Fitting an antibody to an HMA domain

A protein surface that mixes exposed β-strands with loops asks a binder to cover nonpolar side chains while giving partners to the polar groups it takes out of water. Here that surface belongs to an HMA domain-containing protein from Sulfodiicoccus acidiphilus, and the binder is an antibody Fv.

Target sequence, possibly one domain of the protein: MSEFRAELTVTDVTCDRCARRVEEALKSLEGVREVKVELLPSGRALVSLSLTRELGEDLIREALRNASAGTRHNYTILHYTVVG

Starting design: VH: QVQLTESGPGLVAPSQSLSITCTVSGFSLSKANVHWVRQPPGKGLEWLVVILYNDSKLYNSALKSRLSISKDNSKSQVFLKMNSLQTDDTAMYYCARIGFETYWGQGTTLTVSS VL: DIELTQSPATLSVTPGDSVSLSCRASQSYDGVVHWYQQKSHESPRLLIKYTDVLESGIPSRFSGSGSGTDFTLSINSVETEDFGMYFCQQYYKNILTFGGGTKLEIK

Structure prediction before any mutation:
């Protein structure tokens, strides 16, 4: 089975609840198998994705925007790359 | 173990073409993005090009007209070609996998001299 | 295009001194930078990733900080093995940008 990996840095992910919101939002996208969220000291998160198909950055941005809606947070992407 | 190794001609005359091969082990090129970066003697690092896991390519805009990149997934090799070499193309040339984990090759020296 | 400006170009210190190296991005004030060390005749060695995350195997005297457009690599109590070149680097939409470097040399 073909599998892709992606990584991104997400702003304003400051606690375990933020990390869970991000994980749940991204895991709900079609083609996402696994999501790993690592909180960084700067109040950001490093997010690793296992994918069954390529996903566009815009789809991920929309999911993060929706996950932060109604909260005091704003989850945005600083970088996005696909790695092996 | 992840490893990248560059091999190239060493010495090339001006106006000729450079061909450098990056041979990788410990990962699949169909699942990785591989960059080329050069460093002229005593100077900084200059990004040249990337070939993505899906064969898409992005080039340093200043060098795009002279660069091409390709790969052979079955041979675990990435190929860089640069046309119309001049003496200021003399540099150490590196291939690198950059992302979650960062790995650089040892580099190969290219000297462009008549 | 993103440009990374490193300062100073050369920093002369005595072992035991603590130093800070600056990297300024022309834009992307919410971005991250990565820091590399390069000794003579060697490939670049990653020290700090994502602005402030120490790479495995790197001594704890190295640290990174910053946000917006201003980023700093700090070395607490420089050791003789630390002399060499230091580069900052940004990754944006699969494109790499490197700073011009700071040479750390013995006074």
């Amino acid at each position: 089975m073909s599998e892709f990996r992606a990584e991104l840095t997400v702003t304003d992910v400051t606690c375990d609840r933020c990390a869970r919101r991000v994980e749940e939002a991204l895991k709900s996208l079609e083609g996402v198998r696994e999501v790993k969220v690592e909180l960084l000291p700067s109040g950001r998160a490093l997010v690793s994705l296992s994918l069954t198909r390529e996903l566009g950055e815009d789809l991920i941005r929309e999911a993060l925007r929706n996950a932060s809606a109604g909260t005091r947070h704003n989850y945005t992407i600083l970088h996005y790359t696909v790695v092996g | 173990q992840v490893q990248l190794t560059e091999s190239g001609p060493g010495l090339v005359a001006p106006s000729q073409s450079l061909s450098i091969t990056c041979t990788v082990s410990g990962f699949s090129l169909s699942k990785a993005n591989v960059h080329w970066v050069r460093q002229p003697p005593g100077k900084g690092l200059e990004w040249l090009v990337v070939i993505l896991y899906n064969d898409s390519k992005l080039y340093n805009s200043a060098l795009k007209s002279r660069l091409s990149i390709s790969k052979d997934n079955s041979k675990s090799q990435v190929f860089l070609k640069m046309n119309s070499l001049q003496t200021d193309d003399t540099a150490m040339y590196y291939c690198a996998r950059i992302g979650f984990e960062t790995y650089w090759g040892q580099g190969t020296t290219l000297t462009v001299s008549s | 295009d993103i440009e990374l400006t490193q300062s100073p170009a050369t920093l002369s210190v005595t072992p035991g001194d603590s130093v800070s190296l600056s990297c300024r991005a022309s834009q992307s004030y919410d971005g991250v930078v990565h820091w590399y060390q390069q000794k003579s005749h060697e490939s670049p060695r990653l020290l700090i990733k994502y602005t402030d995350v120490l790479e495995s195997g790197i001594p704890s005297r190295f640290s990174g900080s910053g946000s917006g457009t201003d980023f700093t690599l700090s070395i607490n109590s420089v050791e003789t093995e630390d002399f060499g070149m230091y580069f900052c680097q940004q990754y944006y939409k699969n494109i790499l940008t490197f700073g011009g470097g700071t040479k750390l040399e013995i006074k």

All structures and changes in binding described here are predictions, not measurements. Binder residues are marked HC (heavy chain) or LC (light chain) and numbered sequentially along each chain; unmarked residues are the target's. Each round edits the reference, the best design so far.

Round 1. Problem: If HC K31Y/Y53L were built, would it be expected to bind better than the starting design? Solution: Probably not; it is predicted to fall far short. In the reference, HC Lys31 rests on Gly84, while HC Tyr53 lies against Phe4 and Val82 and hydrogen-bonds to Glu54. The variant cannot be placed reliably. Leucine cannot make that hydrogen bond, but either edit could be responsible.

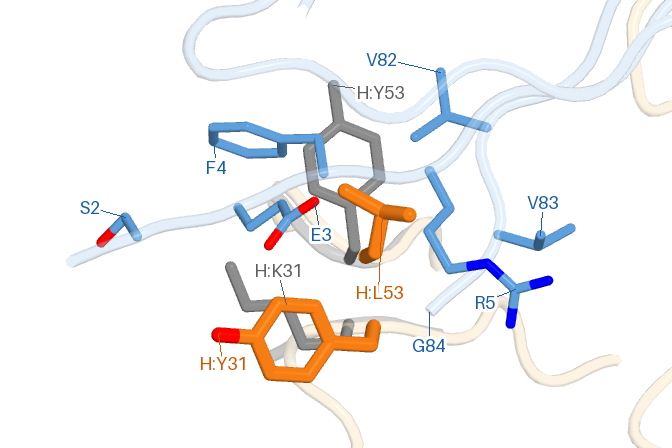
HC K31Y/Y53L laid onto the reference pose near Phe4, Val82 and Gly84, with old side chains gray, new ones orange and target residues blue. Here and below, any dashes link polar atoms that lie close in one sampled model; the description keeps to bonds found in a majority of the models.

Round 2. Problem: How does HC A32V/LC G31F compare with the reference? Solution: It probably underperforms by a wide margin. HC Ala32 grazes Val83 and LC Gly31 grazes Leu78, and no dependable binding arrangement emerges once both are enlarged. One or both positions may lack room.

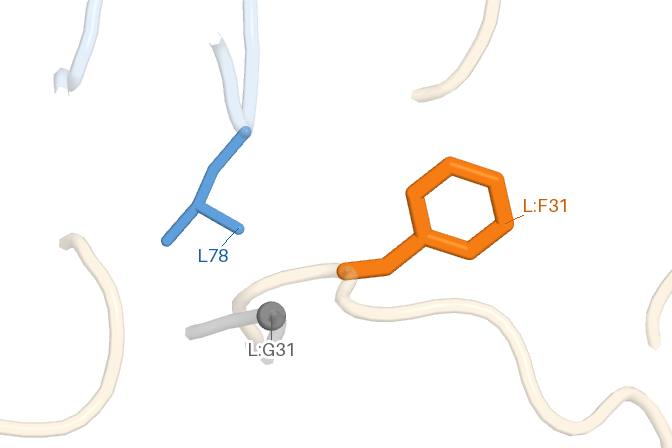
LC G31F beside target Leu78.

Round 3. Problem: Does HC K31I/Y53A gain or lose predicted affinity? Solution: It is expected to lose a great deal. Alanine removes the ring that covers Phe4 and Val82 and the hydroxyl that reaches Glu54, while isoleucine replaces the lysine at Gly84. The new contacts are uncertain, and the two effects cannot be separated.

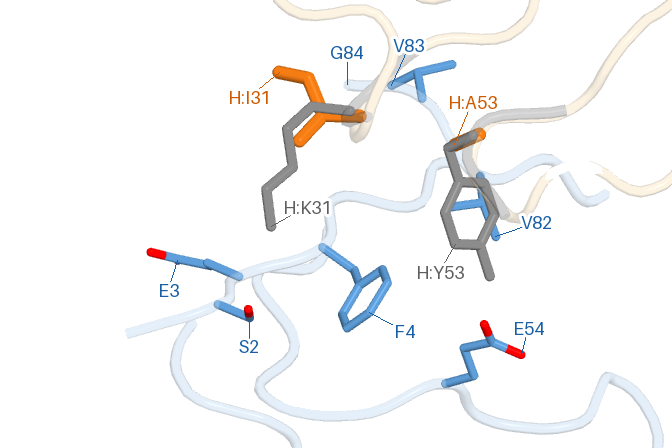
HC K31I/Y53A laid onto the reference pose near target Phe4, Glu54, Val82 and Gly84.

Round 4. Problem: Assuming LC D30G were made, would it beat the reference? Solution: Probably not; they would be about even. Aspartate and glycine both only brush Leu78, suggesting that the carboxylate contributes little. LC Tyr50 picks up a contact with Thr9, but the reference stands.

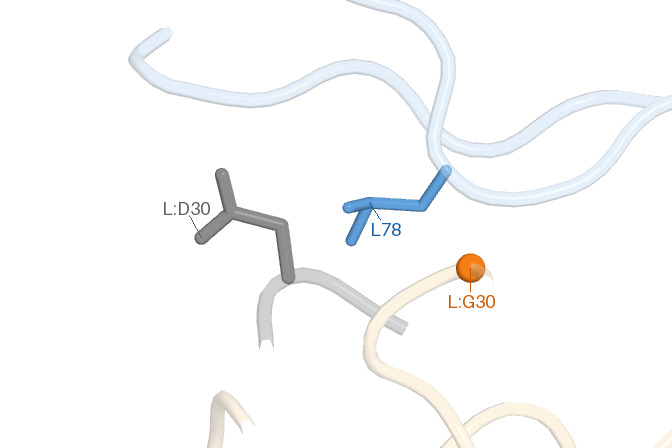
LC D30G near target Leu78, with the old binder laid onto the new pose.

Round 5. Problem: How does LC Y50N affect the binder? Solution: It probably leaves it far behind the reference. LC Tyr50 hydrogen-bonds to Glu7 and sits against Leu46 and His79; with asparagine, no trustworthy pose is found. The short amide presumably can neither reach as far nor replace the ring's surface.

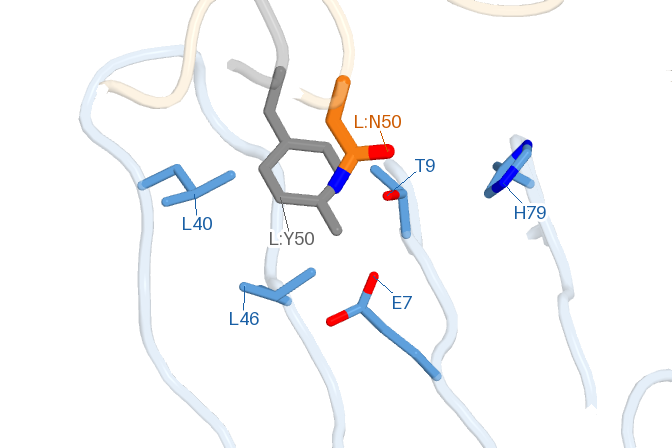
LC Y50N among target Glu7, Leu46 and His79.

Round 6. Problem: Does computed affinity rise or fall with HC N33D? Solution: It is predicted to fall sharply. HC Asn33 lightly touches Thr81, Val82 and Val83, and the variant's position is unresolved. Since the shape hardly changes, the likely cost is a negative charge beside an uncharged stretch of strand.

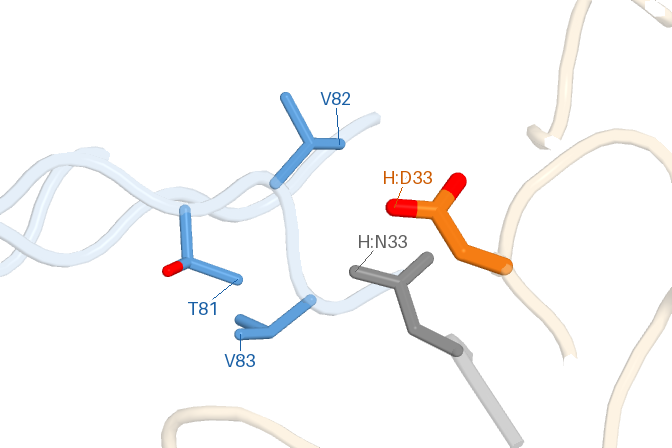
HC N33D beside target Thr81, Val82 and Val83.

Round 7. Problem: Would LC D30N/D52T, once built, be predicted to bind better than the reference? Solution: Probably not; it is expected to be much weaker. LC Asp30 only skims Leu78, as LC Asp52 does Ser42, and the variant has no reliable pose. Such faint contacts do not explain the loss.

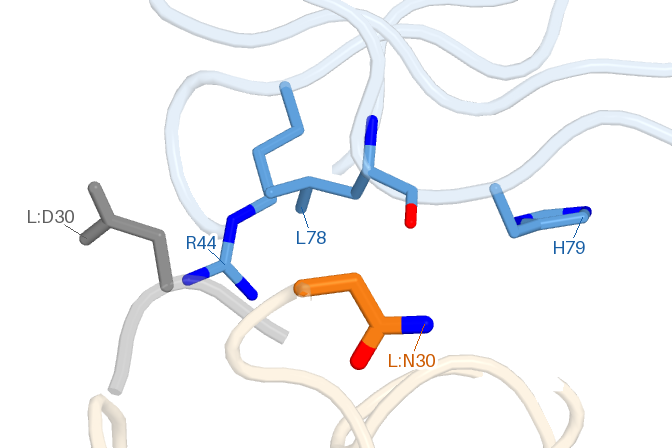
LC D30N laid onto the reference pose near target Arg44, Leu78 and His79.

Round 8. Problem: How does HC N54Y fare against the reference? Solution: It probably does far worse. HC Asn54 just reaches Glu54, and the tyrosine variant cannot be positioned with confidence. A bulky ring might disturb the loop carrying HC Tyr53, though the contacts do not establish this.

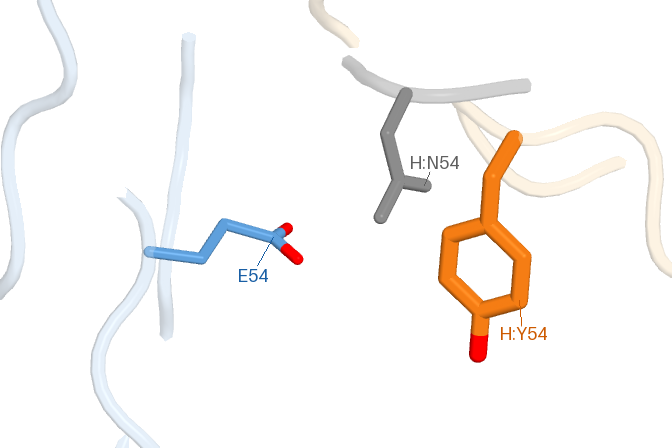
HC N54Y near target Glu54.

Round 9. Problem: Does LC D30N alone gain or lose modelled affinity? Solution: Neither; predicted affinity is about the same, and the edit is not kept. Asparagine retains the light touch on Leu78 and adds one on His79. This points to LC D52T, alone or in combination, as the trouble in round 7.

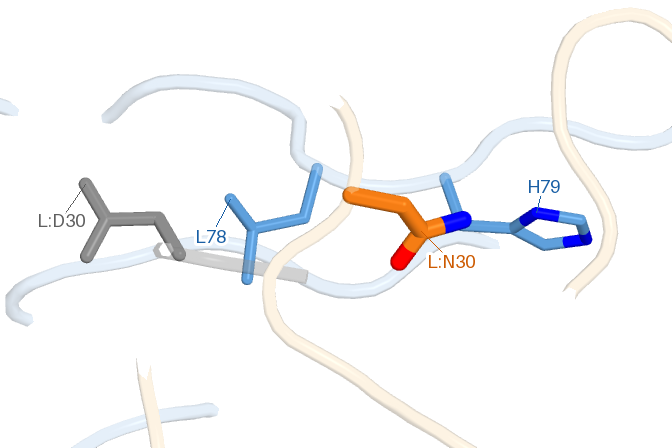
LC D30N near target Leu78 and His79, with the old binder laid onto the new pose.

Round 10. Problem: If LC Y91D were built, would it beat the reference? Solution: Most likely, yes, and it becomes the new reference. LC Tyr91 leans on Thr81, whereas aspartate sits against His79 and hydrogen-bonds to it. A carboxylate is a good acceptor for a histidine NH, and that pairing appears to be worth more than the ring's bulk.

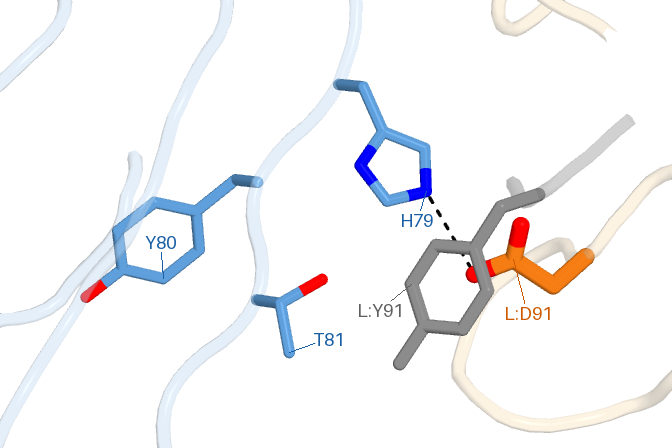
LC Y91D beside target His79, Tyr80 and Thr81.

Round 11. Problem: What does LC V53L/D91N do to the binder? Solution: It probably underperforms the reference badly. LC Val53 contacts Leu40 and LC Asp91 bonds to His79, but the variant yields no credible pose. Leucine may crowd its site, or the neutral amide may be a poorer partner for histidine.

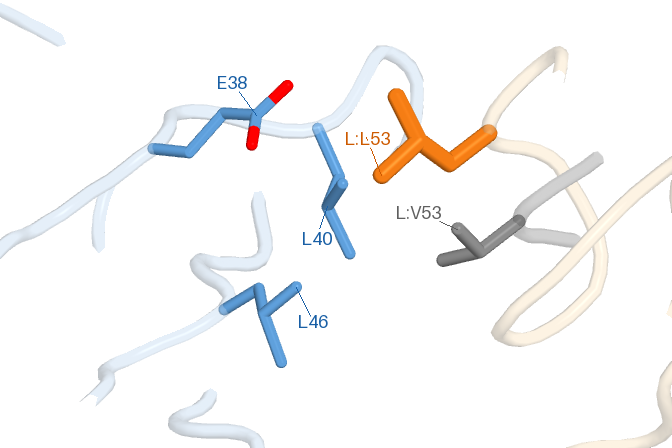
LC V53L near target Glu38, Leu40 and Leu46.

Round 12. Problem: Is HC Y53R/LC D52S expected to strengthen or weaken binding? Solution: It is predicted to weaken it greatly. In the current reference, HC Tyr53 covers Phe4, Val83 and Gly84 and bonds to Glu54, while LC Asp52 hydrogen-bonds to Ser42 and forms a salt bridge with Arg44. The variant's placement is uncertain; losing either the ring or the charge could account for the drop.

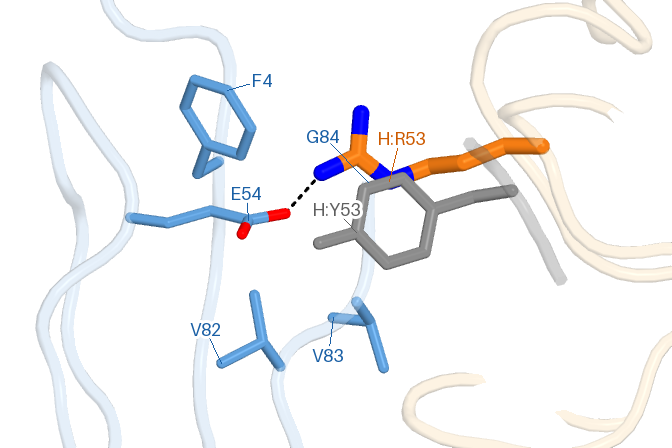
HC Y53R among target Phe4, Glu54, Val83 and Gly84.

Round 13. Problem: Assuming HC S30R/N33H were made, would it outdo the reference? Solution: Most likely, yes, and both edits carry forward. HC residue 30 only grazes Gly84 before and after. Where HC Asn33 brushes Val82 and Val83, histidine hydrogen-bonds to the Val82 backbone and presses against Val83. HC Glu101 also gains a salt bridge with Arg5. A ring that bonds and packs plausibly suits this strand, but neither edit is tested alone.

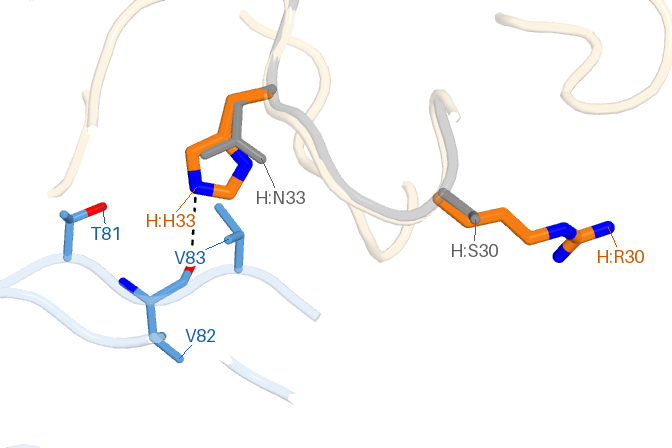
HC S30R/N33H with target Thr81, Val82 and Val83.

Round 14. Problem: How does LC D91H compare with the reference? Solution: It probably performs much worse. The hydrogen bond and packing of LC Asp91 with His79 give way to glancing contacts with His79 and Thr81. LC Tyr50 gains a contact with Thr9, apparently too little to compensate. This supports the value of the aspartate–histidine pair.

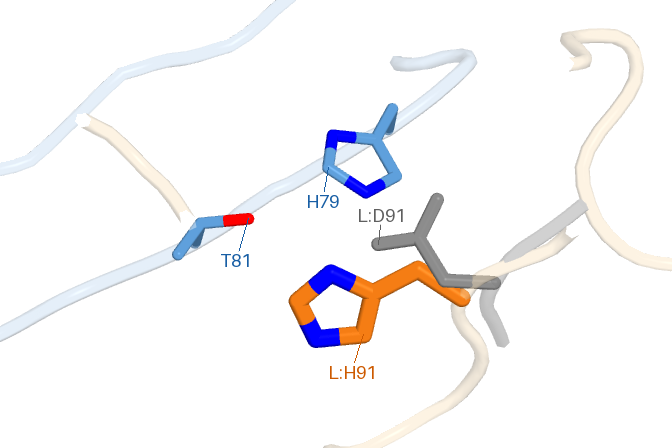
LC D91H beside target His79 and Thr81.

Round 15. Problem: Is LC D30V expected to gain or lose affinity? Solution: It gains predicted affinity and becomes the reference. LC Asp30 by now rests against Leu78, yet valine only brushes it; elsewhere, HC Lys31 gains a hydrogen bond to the Gly84 backbone. The local contacts do not explain the improvement. Charge removal alone seems insufficient, since glycine and asparagine make little difference in the starting design.

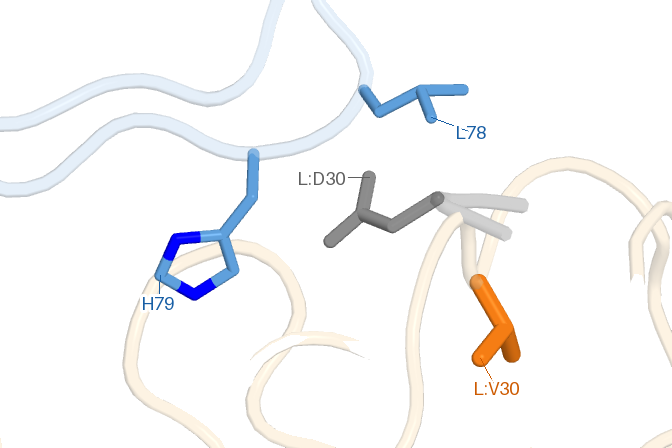
LC D30V near target Leu78 and His79.

Round 16. Problem: Would LC D52Y, if built, be expected to bind better than the reference? Solution: Probably not; it is predicted to fall short. Tyrosine trades the hydrogen bond to Ser42 for packing against Leu40 and Pro41. LC Val32 shifts from Leu78 to Thr9, HC Phe100 loses Val82, and HC Arg97 no longer lies near the like-charged Arg5. The new packing and eased repulsion seem not to repay the losses.

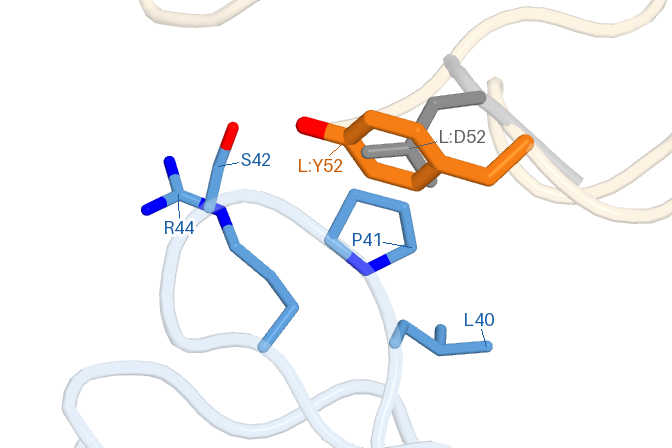
LC D52Y among target Leu40, Pro41, Ser42 and Arg44.

Round 17. Problem: How does LC V53M affect the binder? Solution: It probably drops far below the reference. Valine contacts Leu40, whereas methionine meets Leu46. HC Lys31 loses its bond to Gly84 and HC Phe100 loses Val82, although HC Arg97 again parts from Arg5. The longer side chain may be displacing the whole Fv.

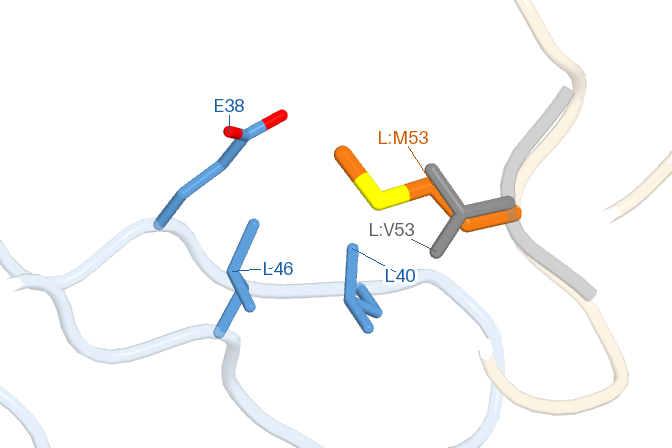
LC V53M near target Glu38, Leu40 and Leu46.

Round 18. Problem: Does computed affinity rise or fall with HC G99S/LC D52E? Solution: It is predicted to rise, and both edits are kept. HC Gly99 has no lasting target contact, and serine just reaches Thr81. LC Glu52 keeps aspartate's hydrogen bond to Ser42 and adds a bond to that residue's backbone, packing against Leu40 and a salt bridge with Arg44. The extra methylene may bring the charge closer to this loop, though the serine's share is unknown.

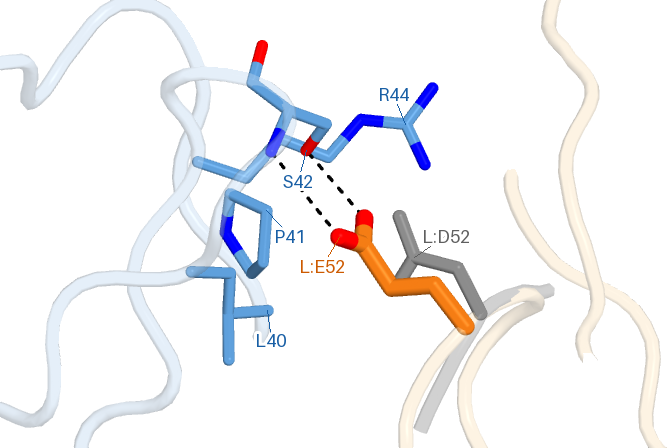
LC D52E among target Leu40, Pro41, Ser42 and Arg44.

The best design overall carries HC S30R/N33H/G99S and LC D30V/D52E/Y91D. It is predicted to bind far better than the start, with a confidently modelled interface.

Final design: VH: QVQLTESGPGLVAPSQSLSITCTVSGFSLRKAHVHWVRQPPGKGLEWLVVILYNDSKLYNSALKSRLSISKDNSKSQVFLKMNSLQTDDTAMYYCARISFETYWGQGTTLTVSS VL: DIELTQSPATLSVTPGDSVSLSCRASQSYVGVVHWYQQKSHESPRLLIKYTEVLESGIPSRFSGSGSGTDFTLSINSVETEDFGMYFCQQDYKNILTFGGGTKLEIK

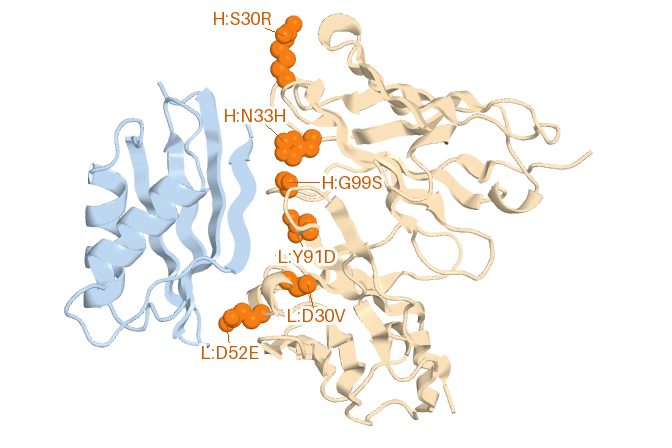
The final complex, with the target pale blue, the binder pale orange and side chains that differ from the start as orange spheres.

The predictions favor aromatic side chains spread across the target's strands. HC Phe100, never edited, spans Arg5 to Glu7 and Thr81 to Val83. HC Tyr53 and LC Tyr50 combine ring packing with hydrogen bonds to Glu54 and Glu7, respectively. Compact nonpolar residues cover the leucines, with LC Val53 on Leu40 and LC Val32 on Leu78.

Around these, the favored designs match polar groups to specific partners: aspartate at LC 91 for His79, an acid at LC 52 for Ser42 and Arg44, and histidine at HC 33 for the Val82 backbone. HC Lys31 bonds to the backbones of Glu3 and Gly84, and HC Glu101 pairs with Arg5. Valine is preferred at LC 30, for reasons that remain unclear.

The predictions argue against removing the tyrosine at LC 50, replacing the acids at LC 52 and LC 91 with neutral residues, lengthening LC 53, or placing aspartate at HC 33 or tyrosine at HC 54. Paired edits also counsel caution over replacing HC Lys31 and HC Tyr53 or enlarging HC Ala32 and LC Gly31. On this surface, added bulk tends to fare better when it also brings a polar group to a partner.